# Fitting a minibinder to a Rhizobium acetyltransferase

How can a small helical protein cover exposed greasy side chains while also accommodating the charges around them? That is the problem at this site on a RimJ/RimL family protein N-acetyltransferase from Rhizobium rhizoryzae, where a helix rich in hydrophobic residues lies beside strands and loops.

Target sequence: MSMIAEPEVFRFLAGRPLNEKEAWSRLLMYMGHWSAYGYGFFAVFDRATGDYLGETGLAQFRRGIGSAFDDLDEAGWVFTRRAHGRGIAYEAASAVHVWYEQRWPKPTYCLVPAENPPSFRLADKLGYRKREDIQVMDDVTLMERDHS

Starting binder: MEYPEKVIKKAKEILEAQKKVAKERGLDLSKVSVEERTEIGWNAFKEEIKSEEDFGQFMASLQLAKQLHEQQ

Structures and outcomes here are all computed, so the effect of each change is inferred from a prediction rather than measured. Each round alters the working design, the best binder so far, and is judged against it.

## Round 1: p.Glu39Leu

Problem: What happens when leucine replaces a glutamate in the binder's second helix?

Solution: The variant is predicted to bind worse. Both side chains lie against target Trp24, so the greasier one finds no new partner. Elsewhere, binder Lys6 gains a salt bridge to target Asp51, while binder Val34 leaves target Ser35. Glu39 stays.

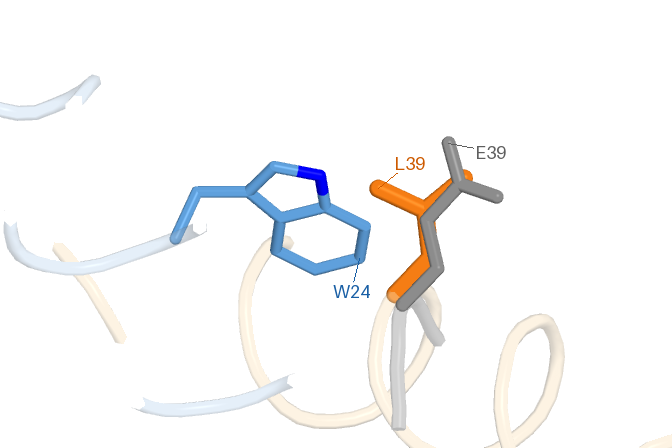
Binder p.Glu39Leu beside target Trp24, with the old side chain gray, the new one orange and target residues blue. Only one of the repeated predictions is pictured each time, with dashes for its possible hydrogen bonds; a bond that most other predictions lack is treated as absent in the text.

## Round 2: p.Thr38Glu/p.Lys50Glu

Problem: How does the binder fare with glutamates in helix 2 and the following loop?

Solution: It falls far behind in the prediction, with no reliable placement on the target. Binder Thr38 had rested on target Trp24 and Leu27, whereas Lys50 had no consistent partner. Burying a charge at 38 could be costly, but neither substitution is tested alone. Both are dropped.

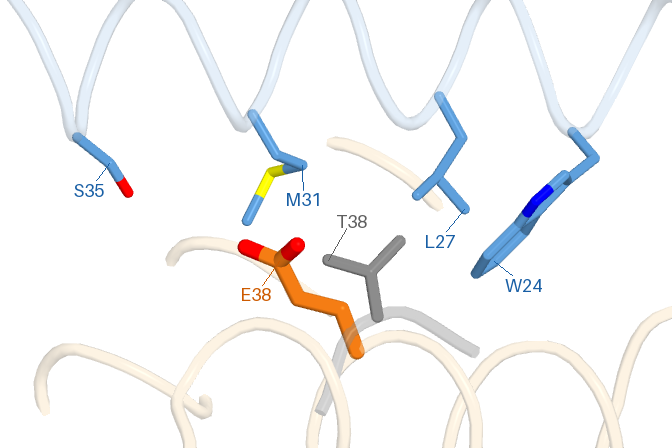
Binder p.Thr38Glu with target Trp24, Leu27, Met31 and Ser35.

## Round 3: p.Ala60Lys/p.Gln63Leu

Problem: What do lysine and leucine do to helix 3?

Solution: The predicted effect is strongly negative, and the docking becomes uncertain. Binder Ala60 had sat against target Phe45, and Gln63 against target Tyr30 and Trp34. A long, charged lysine may not fit alanine's space, though leucine could share the blame.

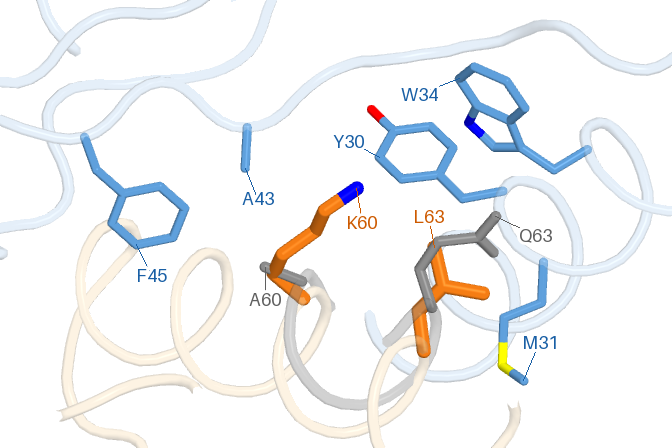
Binder p.Ala60Lys/p.Gln63Leu with target Tyr30, Trp34 and Phe45.

## Round 4: p.Lys46Arg/p.Met59Ile/p.Ala60Tyr

Problem: What follows from swapping one base for another, adding a branch and introducing a ring?

Solution: This variant scores far below the working design and has no dependable binding position. Binder Lys46 had paired with target Glu20, Met59 had touched target Arg26, Leu27 and Tyr30, and Ala60 had met target Phe45. Arginine keeps the charge, so crowding at 59 or 60 seems the likelier cause.

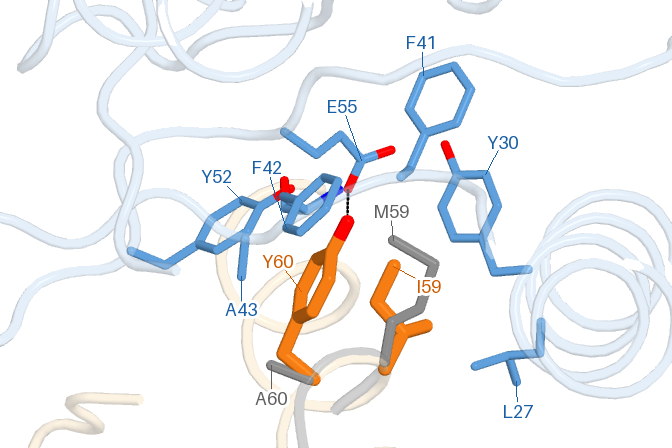
Binder p.Met59Ile/p.Ala60Tyr with target Leu27, Tyr30, Phe41 and Tyr52.

## Round 5: p.Glu35Leu/p.Ser51Gln/p.Ala60Pro

Problem: How do substitutions in helix 2, the next loop and helix 3 combine?

Solution: They are predicted to be very damaging, leaving the arrangement unresolved. Binder Glu35 had touched target Leu28, and Ser51 had no regular contact. Proline lacks a backbone amide hydrogen and may distort helix 3 where Ala60 met target Phe45, although its share is unknown.

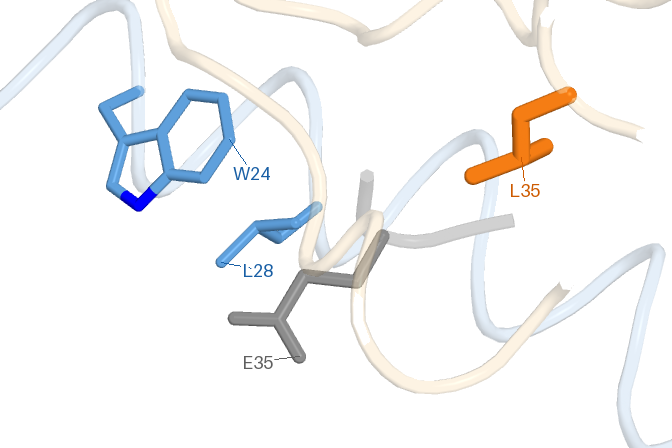
Binder p.Glu35Leu, overlaid on the earlier design's pose, with target Trp24 and Leu28.

## Round 6: p.Lys6Thr/p.Ser51Thr/p.Gly56Val

Problem: What is the effect of three beta-branched side chains?

Solution: The binder is predicted to bind much worse, and no trustworthy complex emerges. Its Lys6 had only grazed target Gly50 and Asp51, Gly56 had brushed target Tyr52, and Ser51 had no lasting partner. Such light contacts explain little, though valine may need room that glycine did not.

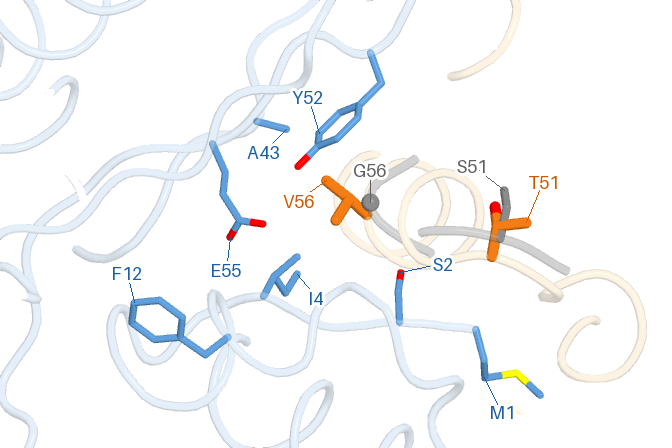
Binder p.Ser51Thr/p.Gly56Val with target Phe12, Ala43, Tyr52 and Glu55.

## Round 7: p.Met59Arg

Problem: What does a positive charge do in the middle of helix 3?

Solution: It comes out far ahead in the prediction. Binder Arg59 gives up methionine's contact with target Arg26 but still lies along target Leu27 and Tyr30. It adds a hydrogen bond to the backbone of target Phe41 and a salt bridge to target Glu55. Arginine probably suits this spot because its stem covers greasy surface while its tip reaches polar partners.

Nearby, binder Ile49 meets target Leu18, and binder Lys50 forms a backbone-to-backbone hydrogen bond with that leucine. The working design now carries Arg59.

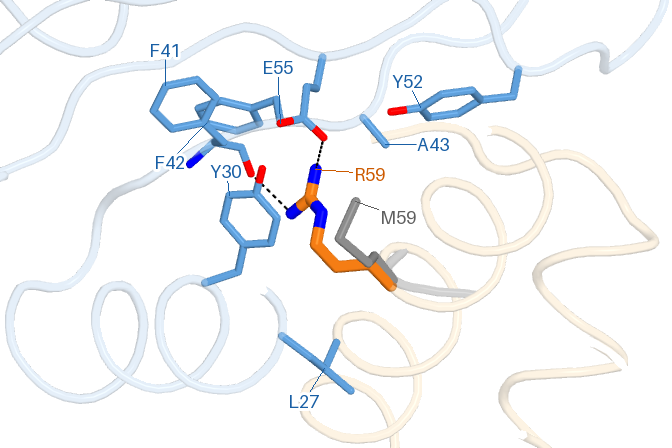
Binder p.Met59Arg with target Leu27, Tyr30, Phe41 and Glu55.

## Round 8: p.Arg37Phe/p.Trp42Phe/p.Glu52Pro

Problem: How do two phenylalanines in helix 2 and a proline early in helix 3 fare?

Solution: Together they are predicted to be advantageous. Binder Phe37 reaches target Met31, where arginine had no steady partner. Phe42 keeps tryptophan's contacts with target Glu20, Trp24 and Leu27 and adds Ala23. Pro52 only skims target Ala14, Gly15 and Arg16, giving up glutamate's contact with target Leu13 and salt bridge to Arg26.

Better hydrophobic packing may outweigh that loss, but no single substitution can be credited yet. All three are carried forward.

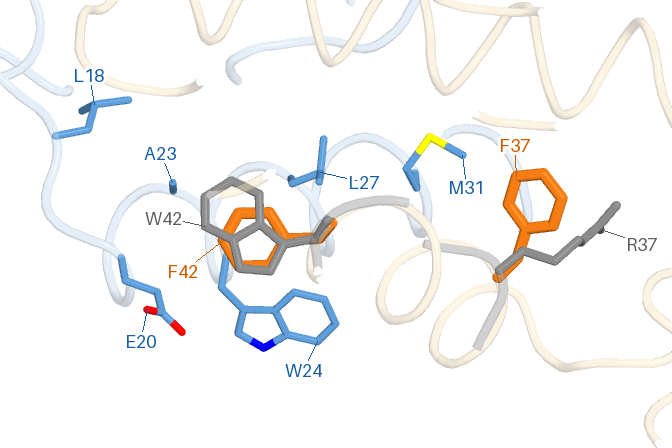
Binder p.Arg37Phe/p.Trp42Phe with target Glu20, Ala23, Trp24, Leu27 and Met31.

## Round 9: p.Val7Met/p.Pro52Leu/p.Arg59Leu

Problem: What happens with flexible hydrophobic side chains at these three positions?

Solution: The predicted effect is heavily negative. Binder Met7 keeps valine's contact with target Phe45, and Leu52 settles against target Leu13 and Ala14. Leu59 adds target Met31 but cannot keep the salt bridge to target Glu55. That loss is a plausible contributor, and the set is discarded.

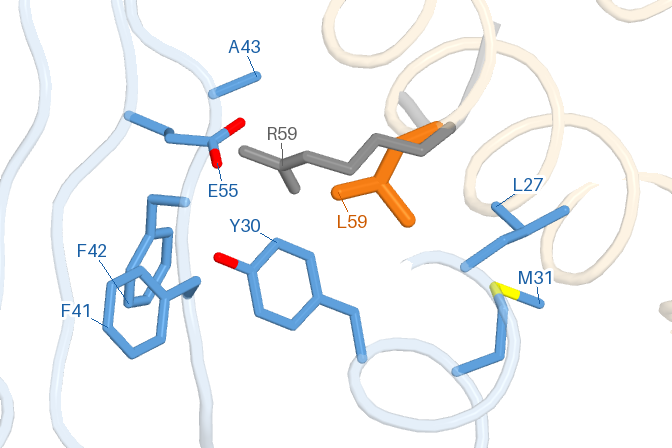
Binder p.Arg59Leu with target Leu27, Tyr30, Met31 and Glu55.

## Round 10: p.Val7Leu/p.Gln67Phe

Problem: What comes of larger hydrophobic residues near both ends of the binder?

Solution: The pair scores far below the working design, with no convincing docked position. Binder Val7 had rested on target Phe45, while Gln67 had no stable contact. That points tentatively to position 7.

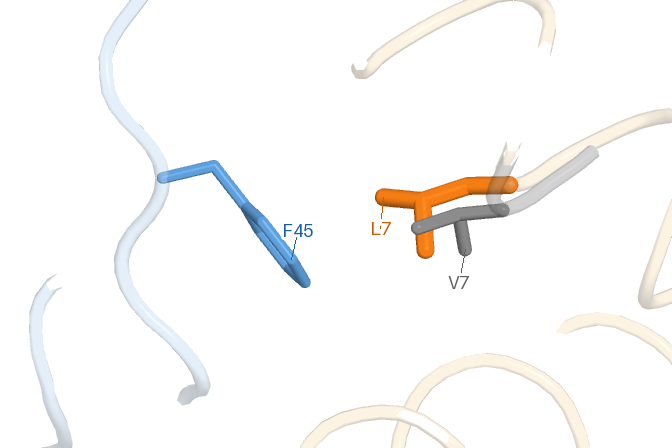
Binder p.Val7Leu, laid over the earlier design's pose, with target Phe45.

## Round 11: p.Phe42Leu

Problem: How does leucine compare with a ring in helix 2?

Solution: It is predicted to bind far worse. Binder Leu42 keeps target Trp24 and Leu27 but loses Glu20 and Ala23, and the binder shifts on the target. A broad ring, which tryptophan also supplies, seems necessary to span this patch. Phe42 stays.

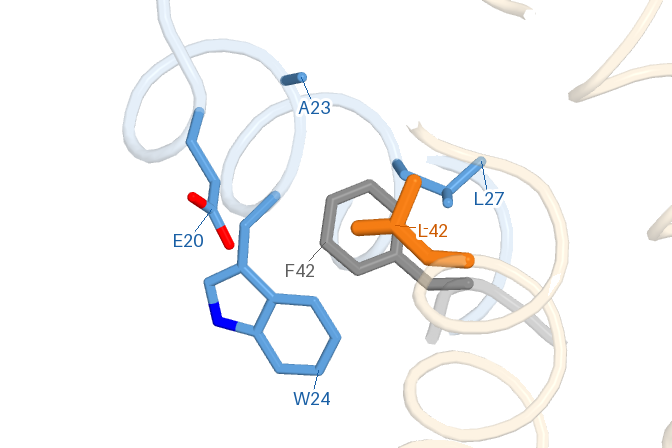
Binder p.Phe42Leu with target Glu20, Ala23, Trp24 and Leu27.

## Round 12: p.Val7Leu

Problem: What does this helix 1 substitution do alone?

Solution: It lands far behind in the prediction, again without a reliable placement. Leucine at binder position 7 is thus enough to cause a setback like that of round 10. Valine's compact shape probably fits against target Phe45 better, in keeping with the poor showing of the methionine variant.

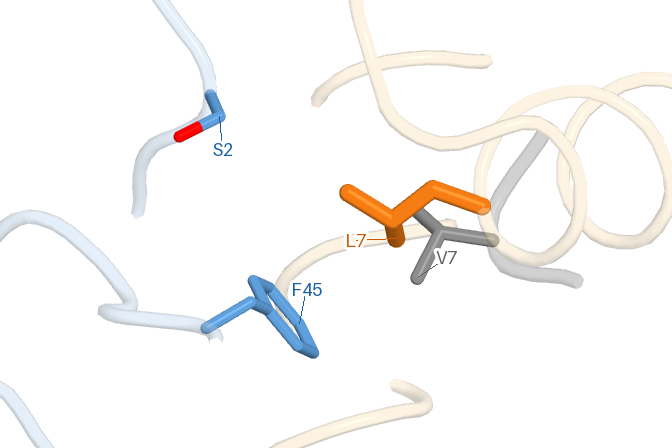
Binder p.Val7Leu, superposed on the earlier design's pose, with target Ser2 and Phe45.

## Round 13: p.Arg59Leu

Problem: How does leucine at 59 fare by itself?

Solution: It is predicted to bind worse. Binder Leu59 touches target Leu27, Tyr30 and Met31, but the extra packing apparently cannot replace the salt bridge to target Glu55. The decline is smaller than in round 9, suggesting that the other substitutions there also cost something. Arg59 remains.

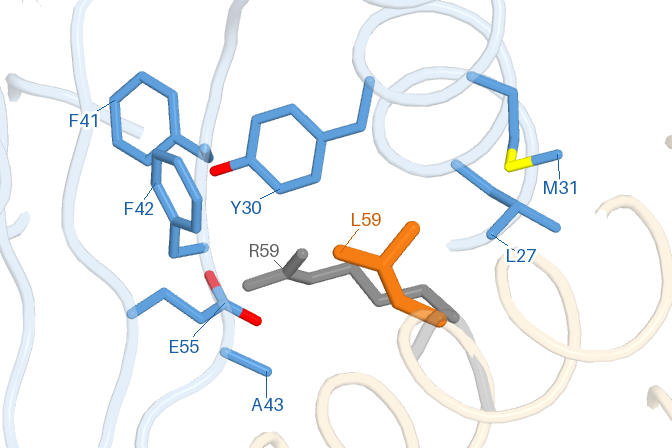
Binder p.Arg59Leu with target Leu27, Tyr30, Met31, Phe41 and Glu55.

## Round 14: p.Val34Lys/p.Phe42Ile

Problem: What do lysine and isoleucine do to helix 2?

Solution: They are predicted to be severely damaging, and the binder's position becomes uncertain. Its Val34 had lain against target Met31 and Ser35, and Phe42 across target Glu20, Ala23, Trp24 and Leu27. Losing the ring echoes round 11, though lysine may contribute.

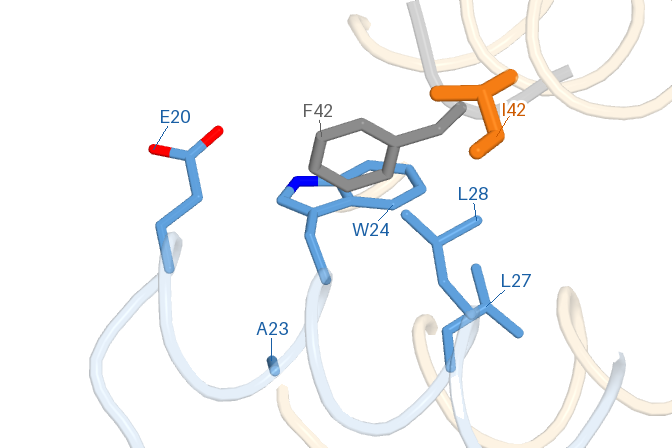
Binder p.Phe42Ile with target Glu20, Ala23, Trp24 and Leu27.

## Round 15: p.Phe37Met

Problem: How does a flexible chain compare with the ring at 37?

Solution: Methionine comes out behind in the prediction. It does not maintain phenylalanine's contact with target Met31, and binder Glu35 loses touch with target Trp24. The rigid ring may cover this surface more consistently, and it is retained.

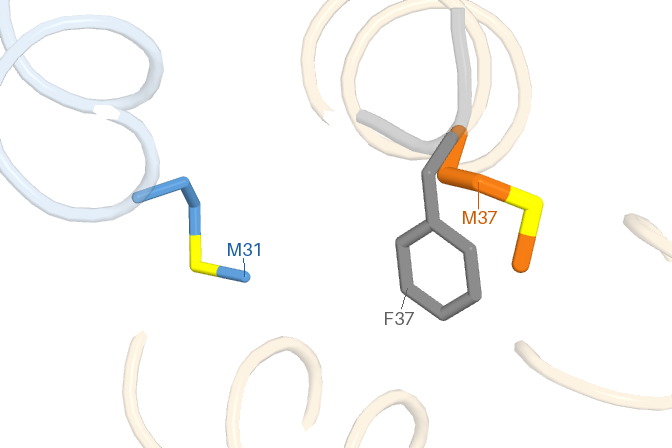
Binder p.Phe37Met with target Met31.

## Round 16: p.Tyr3Phe/p.Glu35Ile/p.Ile49Leu

Problem: What follows from two conservative loop substitutions and an isoleucine in helix 2?

Solution: The variant scores below the working design. Binder position 3 still has no steady contact, and 49 still just brushes target Leu18. Ile35 keeps target Leu28 but loses Trp24, and binder Phe37 leaves target Met31. Thinner packing along helix 2 may be responsible.

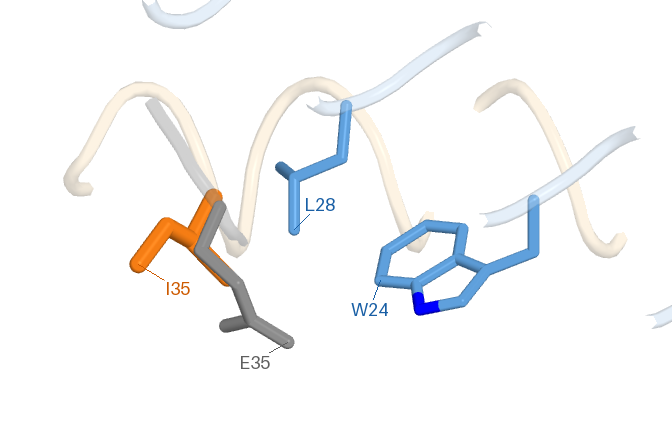
Binder p.Glu35Ile with target Trp24 and Leu28.

## Round 17: p.Lys46Glu

Problem: What does a charge reversal do late in helix 2?

Solution: The predicted effect is sharply negative. Binder Lys46 had lain against target Glu20 and formed a salt bridge with it. Glutamate puts two negative charges close together, probably turning attraction into repulsion. Lys46 stays.

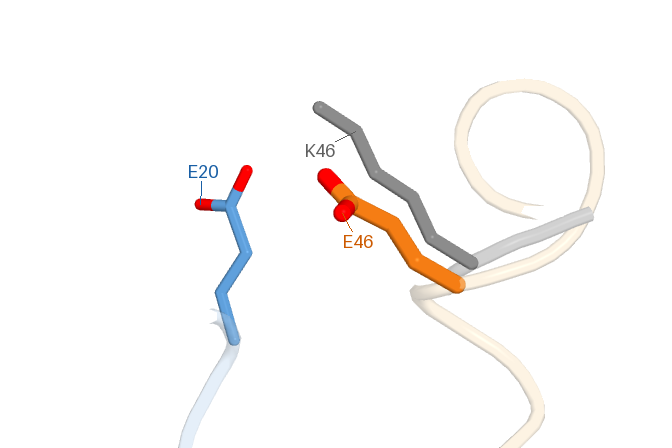
Binder p.Lys46Glu with target Glu20.

## Round 18: p.Phe55Leu/p.Lys66Glu

Problem: How does helix 3 respond to a smaller hydrophobic residue and a reversed charge?

Solution: It is predicted to make a better binder. Binder Leu55 keeps target Leu18, Arg26 and Leu27 but releases Ala23 and Tyr30. Glu66 only grazes target Met31, where lysine had packed. Binder Pro52 gains target Leu18, while Phe37 loses target Met31. These mostly lost contacts do not explain the gain, and neither substitution is isolated. Both are kept.

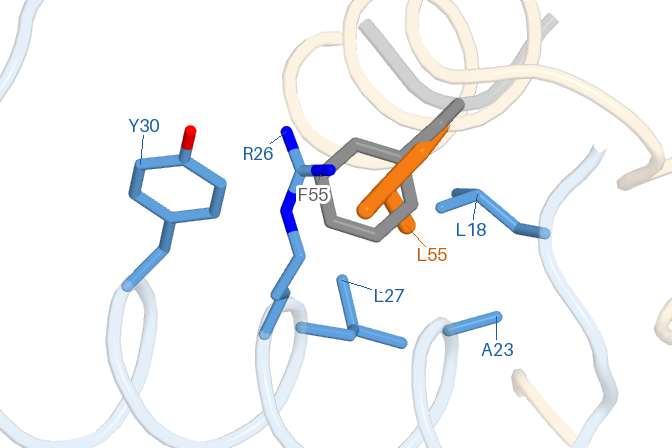
Binder p.Phe55Leu with target Leu18, Ala23, Arg26, Leu27 and Tyr30.

## What the target asks of a binder

The best design overall carries p.Arg37Phe/p.Trp42Phe/p.Glu52Pro/p.Phe55Leu/p.Met59Arg/p.Lys66Glu. It is predicted to bind far better than the start, with a confidently modelled interface.

Final binder: MEYPEKVIKKAKEILEAQKKVAKERGLDLSKVSVEEFTEIGFNAFKEEIKSPEDLGQFRASLQLAEQLHEQQ

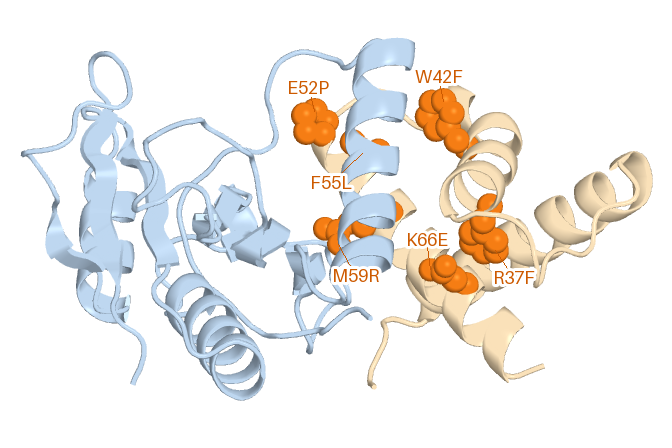
The whole final complex, with the target pale blue, the binder pale orange and side chains that differ from the start as orange spheres.

The predictions favor covering target Trp24, Leu27 and Met31 with largely nonpolar side chains, here binder Thr38, Phe42, Leu55, Phe58 and Leu62. An aromatic ring suits position 42. Phenylalanine also outperforms methionine at 37, although its contact is absent from the final model.

Around that core, they favor matched charges: binder Arg59 reaching target Glu55 and the Phe41 backbone, and binder Lys46 facing target Glu20. Against target Phe45, they favor compact binder Val7 and probably Ala60, though position 60 was only changed alongside others.

They argue against an acid at binder position 46, an aliphatic residue at 42, and leucine at 7, 39 or 59. On this surface, added hydrophobicity appears useful only where the shape fits and no important charge pairing is lost.